Side-chain replacements in a minibinder against a bacterial ubiquitin Mut7-C domain-containing protein

This site on a bacterial ubiquitin Mut7-C domain-containing protein presents a chemically mixed surface. Its strands carry aromatic and aliphatic side chains alongside charged ones, and its loops are rich in glycine. A binder has to cover nonpolar surface while finding partners for any polar groups it buries. All structures here are predicted, and binding outcomes are computed from them rather than measured.

Target sequence: MVIRVKLYALLDKYLPDGSIKNEVDLTVTEGMTPTAVIAKLNMPPEICHLVLINGVYVAPSERDNVQLTEGDALAIWPPVAGGR

Starting design, a 94-residue minibinder: DGKVKLSYDETDRLLRAMRPVYIEVIRELAEKHGYRNLVRKEVVREFRRRARERLGLSPKYNFLIEYSAEMLWEIYEKKGIKLNLEEFLRELEQ

Modelled complex:
Amino acid sequence: MVIRVKLYALLDKYLPDGSIKNEVDLTVTEGMTPTAVIAKLNMPPEICHLVLINGVYVAPSERDNVQLTEGDALAIWPPVAGGR
Amino acid sequence: DGKVKLSYDETDRLLRAMRPVYIEVIRELAEKHGYRNLVRKEVVREFRRRARERLGLSPKYNFLIEYSAEMLWEIYEKKGIKLNLEEFLRELEQ
């Protein structure tokens, strides 16, 4: 399946080749979770602070369980402070 | 399905504005109450009030203040006890 990944602030350095601005269309295994996508992009989980799916907030407790679907937008921001 | 949708642009704008606001409010509270007293419940409540007012947050973004406050005070408890106010604020800016 294909999802749209949006990485904000300094997280955009983790986007693979073929990204435009802070976004990329990413081919992933069907039913992947936000946590699995974060790992696929080699992002430390501690720098992935705010996560939205299609503009809807995903709490940290839900990130291992909620499944992405075809055409979803996954948006991620780093911590406000102390994020390296 | 009825869940609240957040604007990406508004969310990004608020998050970019939060760090300087948090630093300003923490400085004010440390000056008013003492740097070592930032852990007190009444000071944390006052932080949330001042931050909400200064950012002009609508209620749908209240969770950002709560989530941010938990992270900031975790940093304070882990590192800030060994620091002074200016060193702590520099830690938050990184």
């Amino acid at each position: 399946m294909v999802i749209r990944v949006k990485l904000y602030a300094l997280l955009d350095k983790y986007l693979p080749d073929g990204s435009i601005k802070n976004e990329v269309d990413l081919t992933v295994t069907e039913g992947m979770t936000p946590t699995a996508v974060i790992a696929k992009l080699n992002m430390p989980p501690e720098i992935c602070h705010l996560v939205l799916i299609n503009g809807v907030y995903v709490a940290p407790s839900e990130r291992d369980n909620v499944q992405l679907t075809e055409g979803d937008a996954l948006a991620i921001w780093p911590p406000v402070a102390g994020g390296r | 399905d009825g869940k609240v949708k957040l604007s990406y642009d508004e969310t990004d704008r608020l998050l970019r504005a939060m760090r300087p606001v948090y630093i300003e409010v923490i400085r004010e509270l440390a000056e008013k109450h003492g740097y070592r007293n930032l852990v007190r419940k009444e000071v944390v409540r006052e932080f949330r009030r001042r931050a909400r007012e200064r950012l002009g947050l609508s209620p749908k973004y209240n969770f950002l203040i709560e989530y941010s406050a938990e992270m900031l005070w975790e940093i304070y408890e882990k590192k800030g006890i060994k620091l002074n106010l200016e060193e702590f604020l520099r830690e938050l800016e990184q």

The binder meets the site mainly through its N-terminal loop and helices 1 and 3. Each candidate is made from the best design so far and compared with it. Target residues are identified as such, and all others belong to the binder.

The first candidate carries L6F in the N-terminal loop, where leucine rests on target L52 and shares a backbone hydrogen bond with target G55. In the prediction, L6F seems to enhance affinity, and it is carried forward. Phenylalanine keeps both contacts, so they do not explain the gain. Elsewhere, Y67 replaces F63 and L64 against target L50 and hydrogen-bonds to its backbone, Q94 gains a backbone bond with target G83, and R19 loses its bond to target V80. This resettling may supply the benefit.

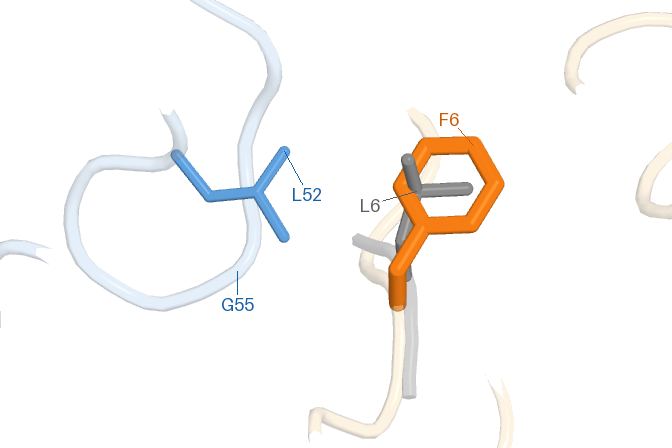
L6F is shown with the old side chain in gray, the new one in orange, and target L52 and G55 in blue. In every panel, a dashed line is a polar contact in that particular model; some don't hold up in repeat predictions, and the text doesn't count them.

R16K/Q94L changes a helix 1 arginine that grazes target A81, G82 and R84, and the terminal glutamine, whose backbone bonds with target G83 and R84. Predicted affinity is greatly worsened, and the pair is dropped. K16 touches target R84 and hydrogen-bonds to its backbone, but L94 loses the terminal bonds. That loss may matter, although the two replacements cannot be separated.

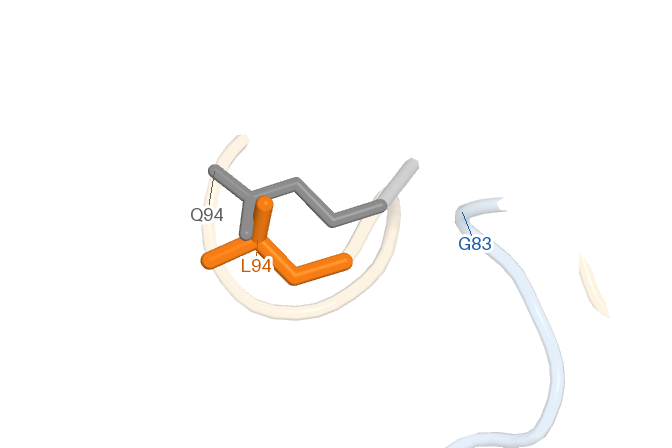
Q94L is shown with target G83.

K3T/V4F alters the N-terminal loop, where K3 lies against target V56 and V4 skims target G55 and V56. The pair sharply weakens modelled binding and is discarded. No reliable bound arrangement emerges, leaving it unclear whether the shorter threonine, the bulkier phenylalanine or both are responsible.

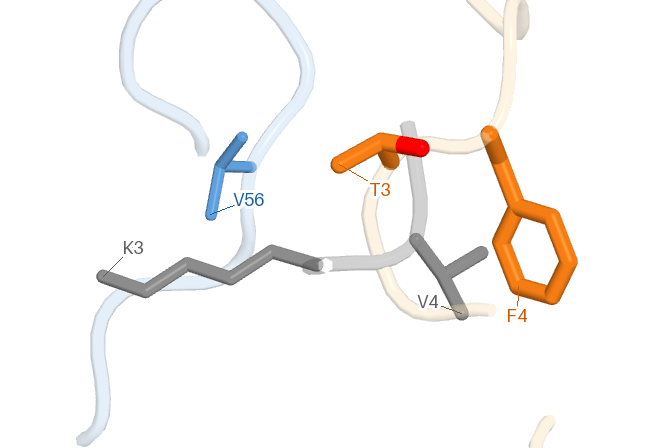
K3T/V4F is overlaid on the earlier design's pose beside target V56.

Y67Q replaces a helix 3 tyrosine that lies against target H49, L50 and Y57, hydrogen-bonding to the histidine and to the backbone of the first two. The predicted interaction suffers badly, so tyrosine stays. The variant cannot be placed with confidence. Glutamine can form hydrogen bonds, but it probably lacks the reach and flat surface that let tyrosine bond and pack at once.

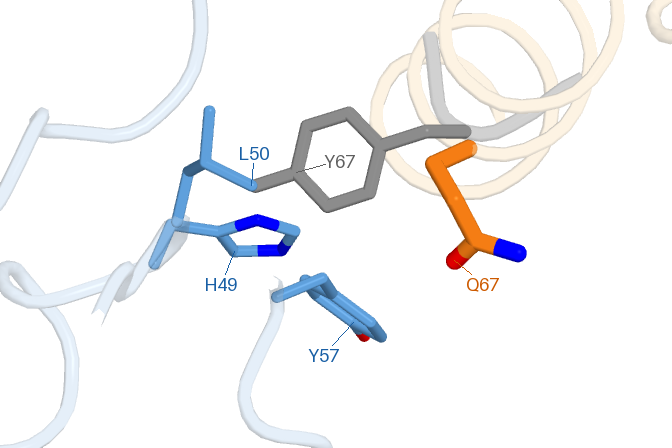
Y67Q is overlaid on the earlier design's pose with target H49, L50 and Y57.

E74N changes a helix 3 glutamate in marginal contact with target H49. With E74N introduced, computed affinity falls, and the replacement is not kept. Asparagine makes no lasting target contact, although F63 regains target L50. The longer, negatively charged glutamate may be a useful partner for the histidine even at the edge of the interface.

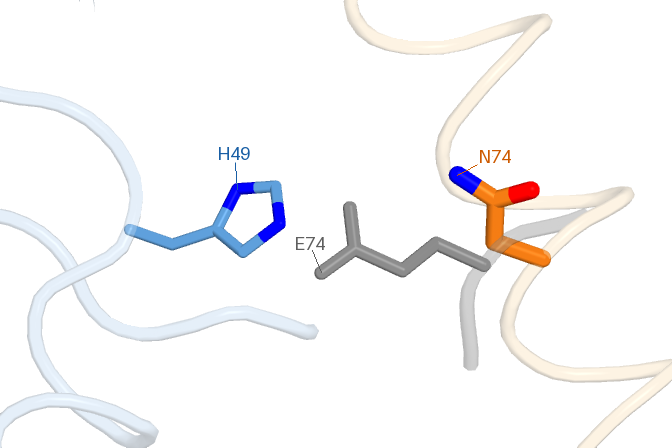
E74N is shown with target H49.

R16L/R19V makes two helix 1 arginines aliphatic. R16 brushes the target's C-terminal loop, and R19 hydrogen-bonds to the backbone of target A81. The pair seems to diminish predicted affinity greatly and is set aside. No dependable complex is obtained. Neither new side chain can donate a hydrogen bond to the loop's carbonyls, a plausible cost that cannot be assigned to either alone.

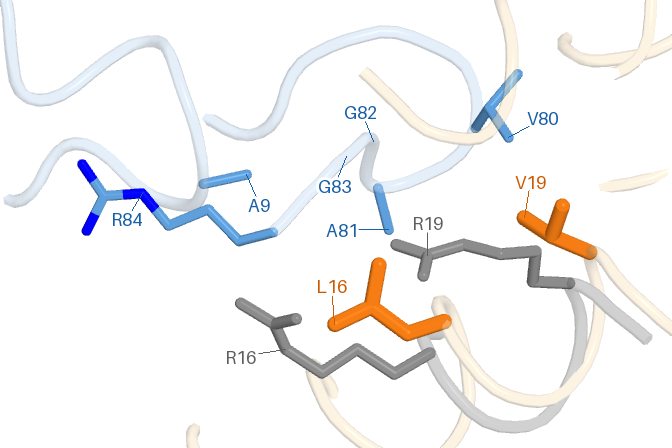
R16L/R19V is overlaid on the earlier design's pose with target A9 and V80 through R84.

Y67N returns to the tyrosine that spans target H49, L50 and Y57. Modelled affinity is much worsened, and tyrosine is again retained. Asparagine makes only glancing contact with those three residues and loses the hydrogen bonds. Together with Y67Q, this suggests that a polar amide cannot substitute for the large aromatic side chain.

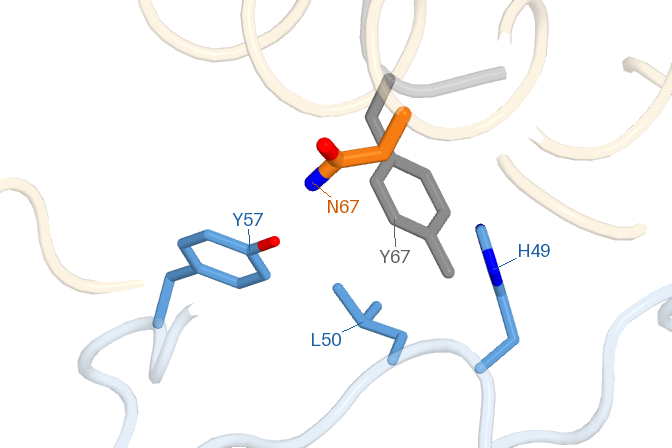
Y67N is shown with target H49, L50 and Y57.

Y8D replaces a helix 1 tyrosine that contacts target K6, L52, G55 and A75 and hydrogen-bonds to the glycine's backbone. Y8D improves predicted binding and joins L6F in the best design so far. Aspartate forms a salt bridge with target K6 and sits against target Y8, A75 and W77, while binder D9 gains a hydrogen bond to target Y8. These polar pairings probably outweigh the lost packing, which includes K5 on target V56 and F6 on target L52.

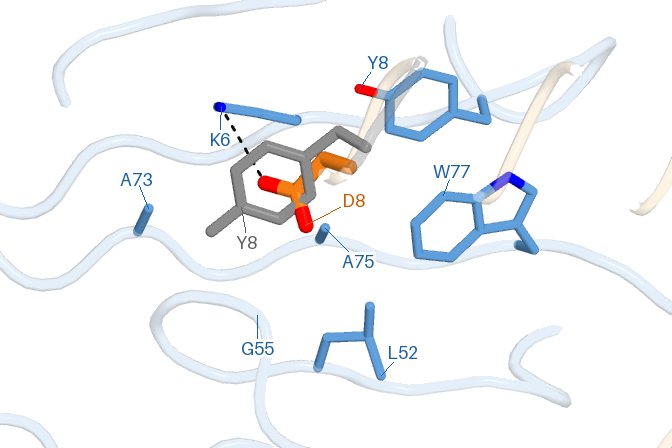
Y8D is shown with target K6, Y8, L52, G55, A75 and W77.

T11V exchanges a hydroxyl for a methyl group where helix 1 meets target W77. The computed interaction suffers, and threonine stays. Valine still touches the tryptophan, so the local contact offers no explanation. Farther away, R19 replaces Y22 against target V80, and Y67 loses a hydrogen bond to target H49, which may contribute.

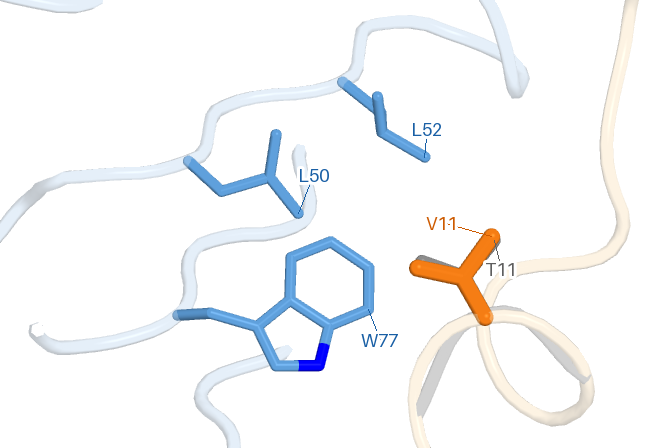
T11V is shown with target L50, L52 and W77.

F6V shrinks the loop phenylalanine, which by now only grazes target G55. With F6V introduced, predicted affinity holds about steady, and the best design so far keeps F6. Valine lies against target G55 and forms a backbone hydrogen bond with it, while F63 picks up target L52. With D8 present, the ring at position 6 appears dispensable.

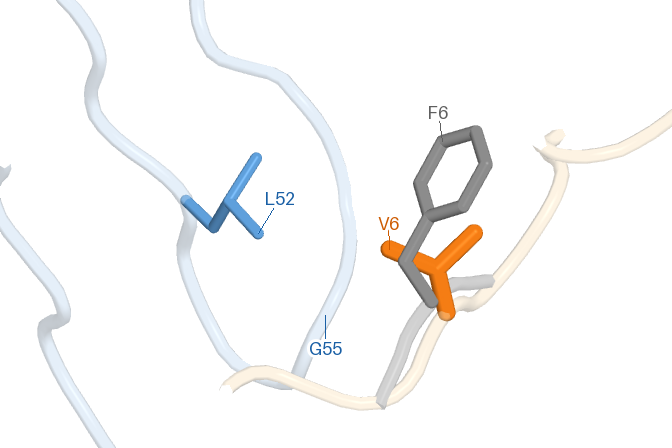
F6V is shown with target L52 and G55.

L15M changes a helix 1 leucine that leans on target W77. The replacement seems to diminish modelled affinity and is not adopted. Methionine contacts target L50 instead, suggesting that the branched leucine covers the indole ring better than a flexible chain that can settle elsewhere.

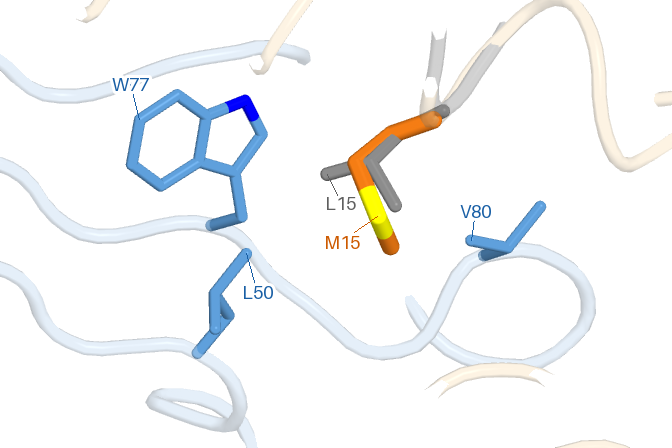
L15M is shown with target L50, W77 and V80.

F6D/R16Q alters two lightly engaged residues, F6 near target G55 and R16 near target R84. Computed affinity is greatly worsened, and neither replacement is kept. D6 forms a salt bridge with target K6, Q16 has no stable contact, the binder shifts, and Y22 leaves target V80. A second carboxylate may compete with D8 for the lysine, but removal of the arginine could also be responsible.

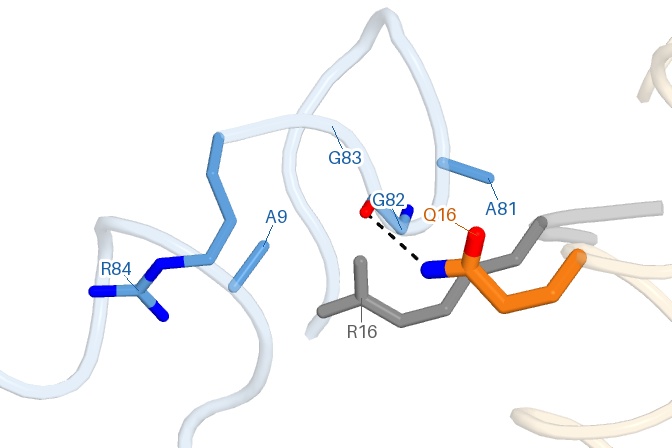
R16Q is shown with target A9 and A81 through R84.

M71F replaces a helix 3 methionine nestled against target H49, P79 and V80. M71F weakens predicted binding, so methionine remains. Phenylalanine keeps all three contacts and adds target A81, so the contacts alone do not account for the decline. A rigid ring may fit this surface less comfortably than a pliable chain.

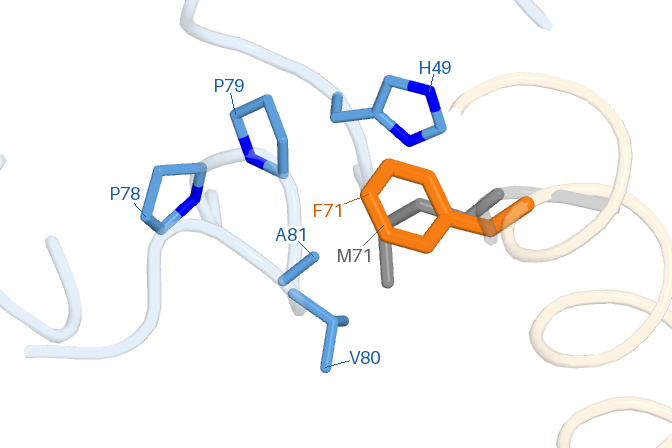
M71F is shown with target H49 and P78 through A81.

D8P removes the helix 1 aspartate that pairs with target K6 and touches target Y8, A75 and W77. The modelled interaction suffers severely, and the candidate is discarded. Its position on the target is uncertain. Proline lacks both the charge and a backbone amide hydrogen, so it may disturb the helix as well as removing the salt bridge.

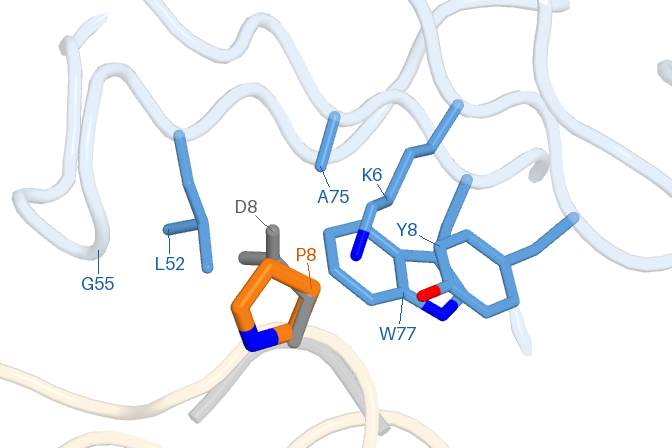
D8P is shown with target K6, Y8, A75 and W77.

D8S/R19M replaces the same salt-bridging aspartate along with R19, now only in faint contact with target V80 and G83. With both introduced, predicted affinity falls steeply, and the pair is dropped. No trustworthy binding geometry results. Loss of the negative charge would fit both this outcome and that of D8P, though R19M may share the cost.

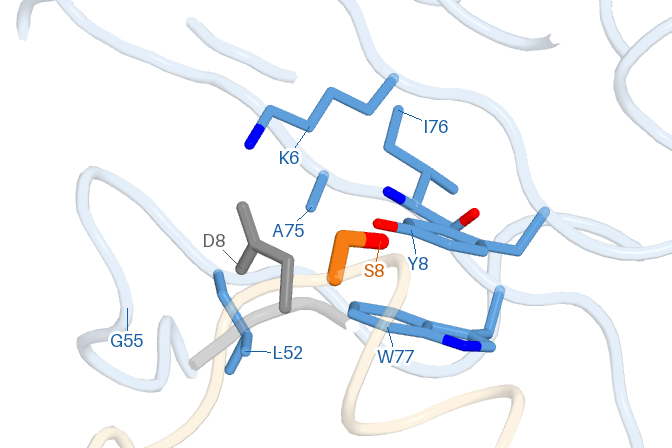
D8S is overlaid on the earlier design's pose with target K6, Y8, A75 and W77.

D12E lengthens a helix 1 aspartate that sits against target Y8 and W77 and hydrogen-bonds to the tryptophan. D12E seems to diminish computed affinity greatly, and aspartate stays. The variant has no well-defined placement. Because the charge is unchanged, the likely difficulty is accommodating an extra methylene beside the two rings.

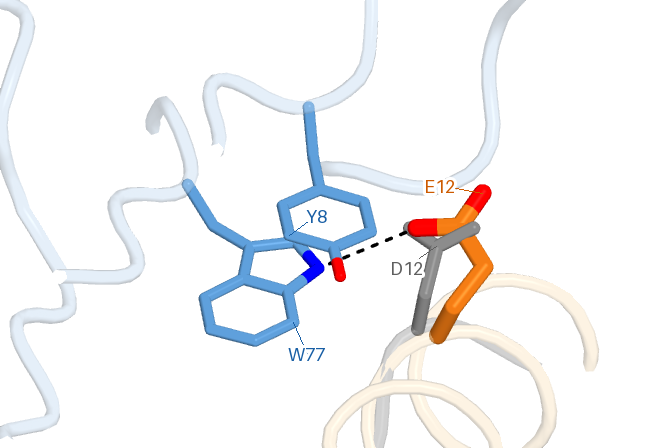
D12E is shown with target Y8 and W77.

K3R/E91F changes a loop lysine that now only brushes target V56 and a helix 4 glutamate that skims target A81. Predicted affinity is greatly improved, and both replacements are carried forward. R3 settles against target V56, G2 and V4 gain backbone hydrogen bonds with target Y57 and G55 respectively, and V4 contacts target L52. F91 only grazes target V80 and R84. Closer pairing of the N-terminal loop is a plausible cause, but neither replacement is tested alone.

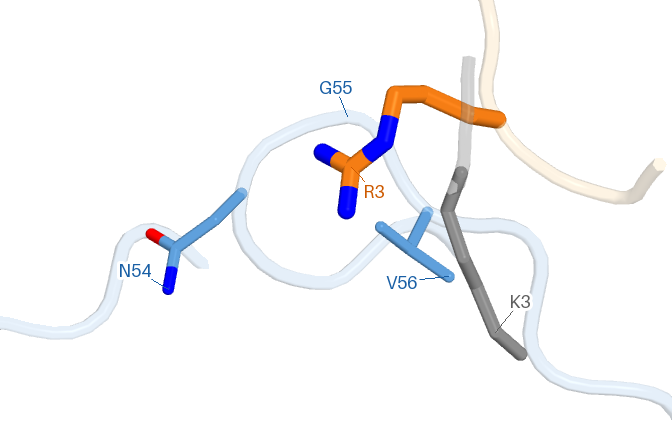
K3R is shown with target N54, G55 and V56, with the old binder overlaid on the new pose.

D12E/E74R changes the aspartate beside target Y8 and W77 together with E74, which now hydrogen-bonds to target H49. The pair strongly weakens modelled binding and is not kept. E12 retains the aspartate's contacts, including the hydrogen bond, while R74 loses hold of the target. The new G2 and V4 contacts disappear, and K5 and F6 engage target V56 and G55 instead. Given the result for D12E alone, glutamate may maintain its contacts at the expense of the wider fit, and the charge reversal may add to the cost.

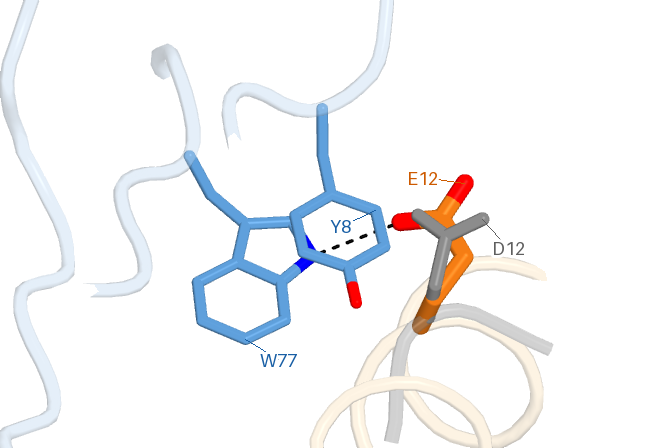
D12E is shown beside target Y8 and W77.

The best design overall is K3R/L6F/Y8D/E91F. It is predicted to bind far better than the starting design, and its interface is modelled with confidence.

Final sequence: DGRVKFSDDETDRLLRAMRPVYIEVIRELAEKHGYRNLVRKEVVREFRRRARERLGLSPKYNFLIEYSAEMLWEIYEKKGIKLNLEEFLRFLEQ

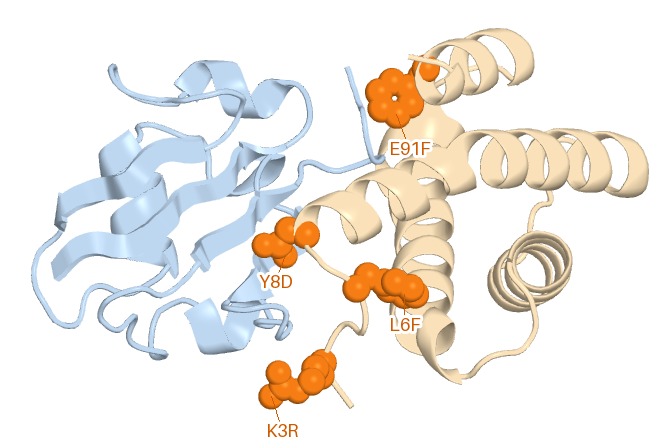
The whole final complex is shown with the target in pale blue, the binder in pale orange, and side chains that differ from the start as orange spheres.

The predictions favor a binder whose helix 1 presents short acidic side chains to the target's lysine and aromatic rings. D8 pairs with target K6, and D12 hydrogen-bonds to target W77. D9 bonds to target Y8 and forms a salt bridge with target K21, although it also lies near the like charge of target E23. Against target W77, threonine is preferred to valine at position 11 and leucine to methionine at position 15.

On helix 3, the favored arrangement surrounds target H49 with an aromatic hydrogen-bonding Y67, a flexible nonpolar M71 and an acidic E74, while F63 covers target L50 and Y57 and I75 covers target V80. The N-terminal loop does best with its backbone paired to target G55 and Y57, as seen when R3 and F91 are present together, and position 6 accepts phenylalanine or valine.

The predictions argue against amides at position 67, proline at 8, a longer acid at 12, phenylalanine at 71 and asparagine at 74. They also suggest caution with R16 and R19, since every candidate replacing either fares much worse, though always with a second replacement present. On this surface, an added contact or a chemically conservative replacement does not ensure that predicted affinity is preserved.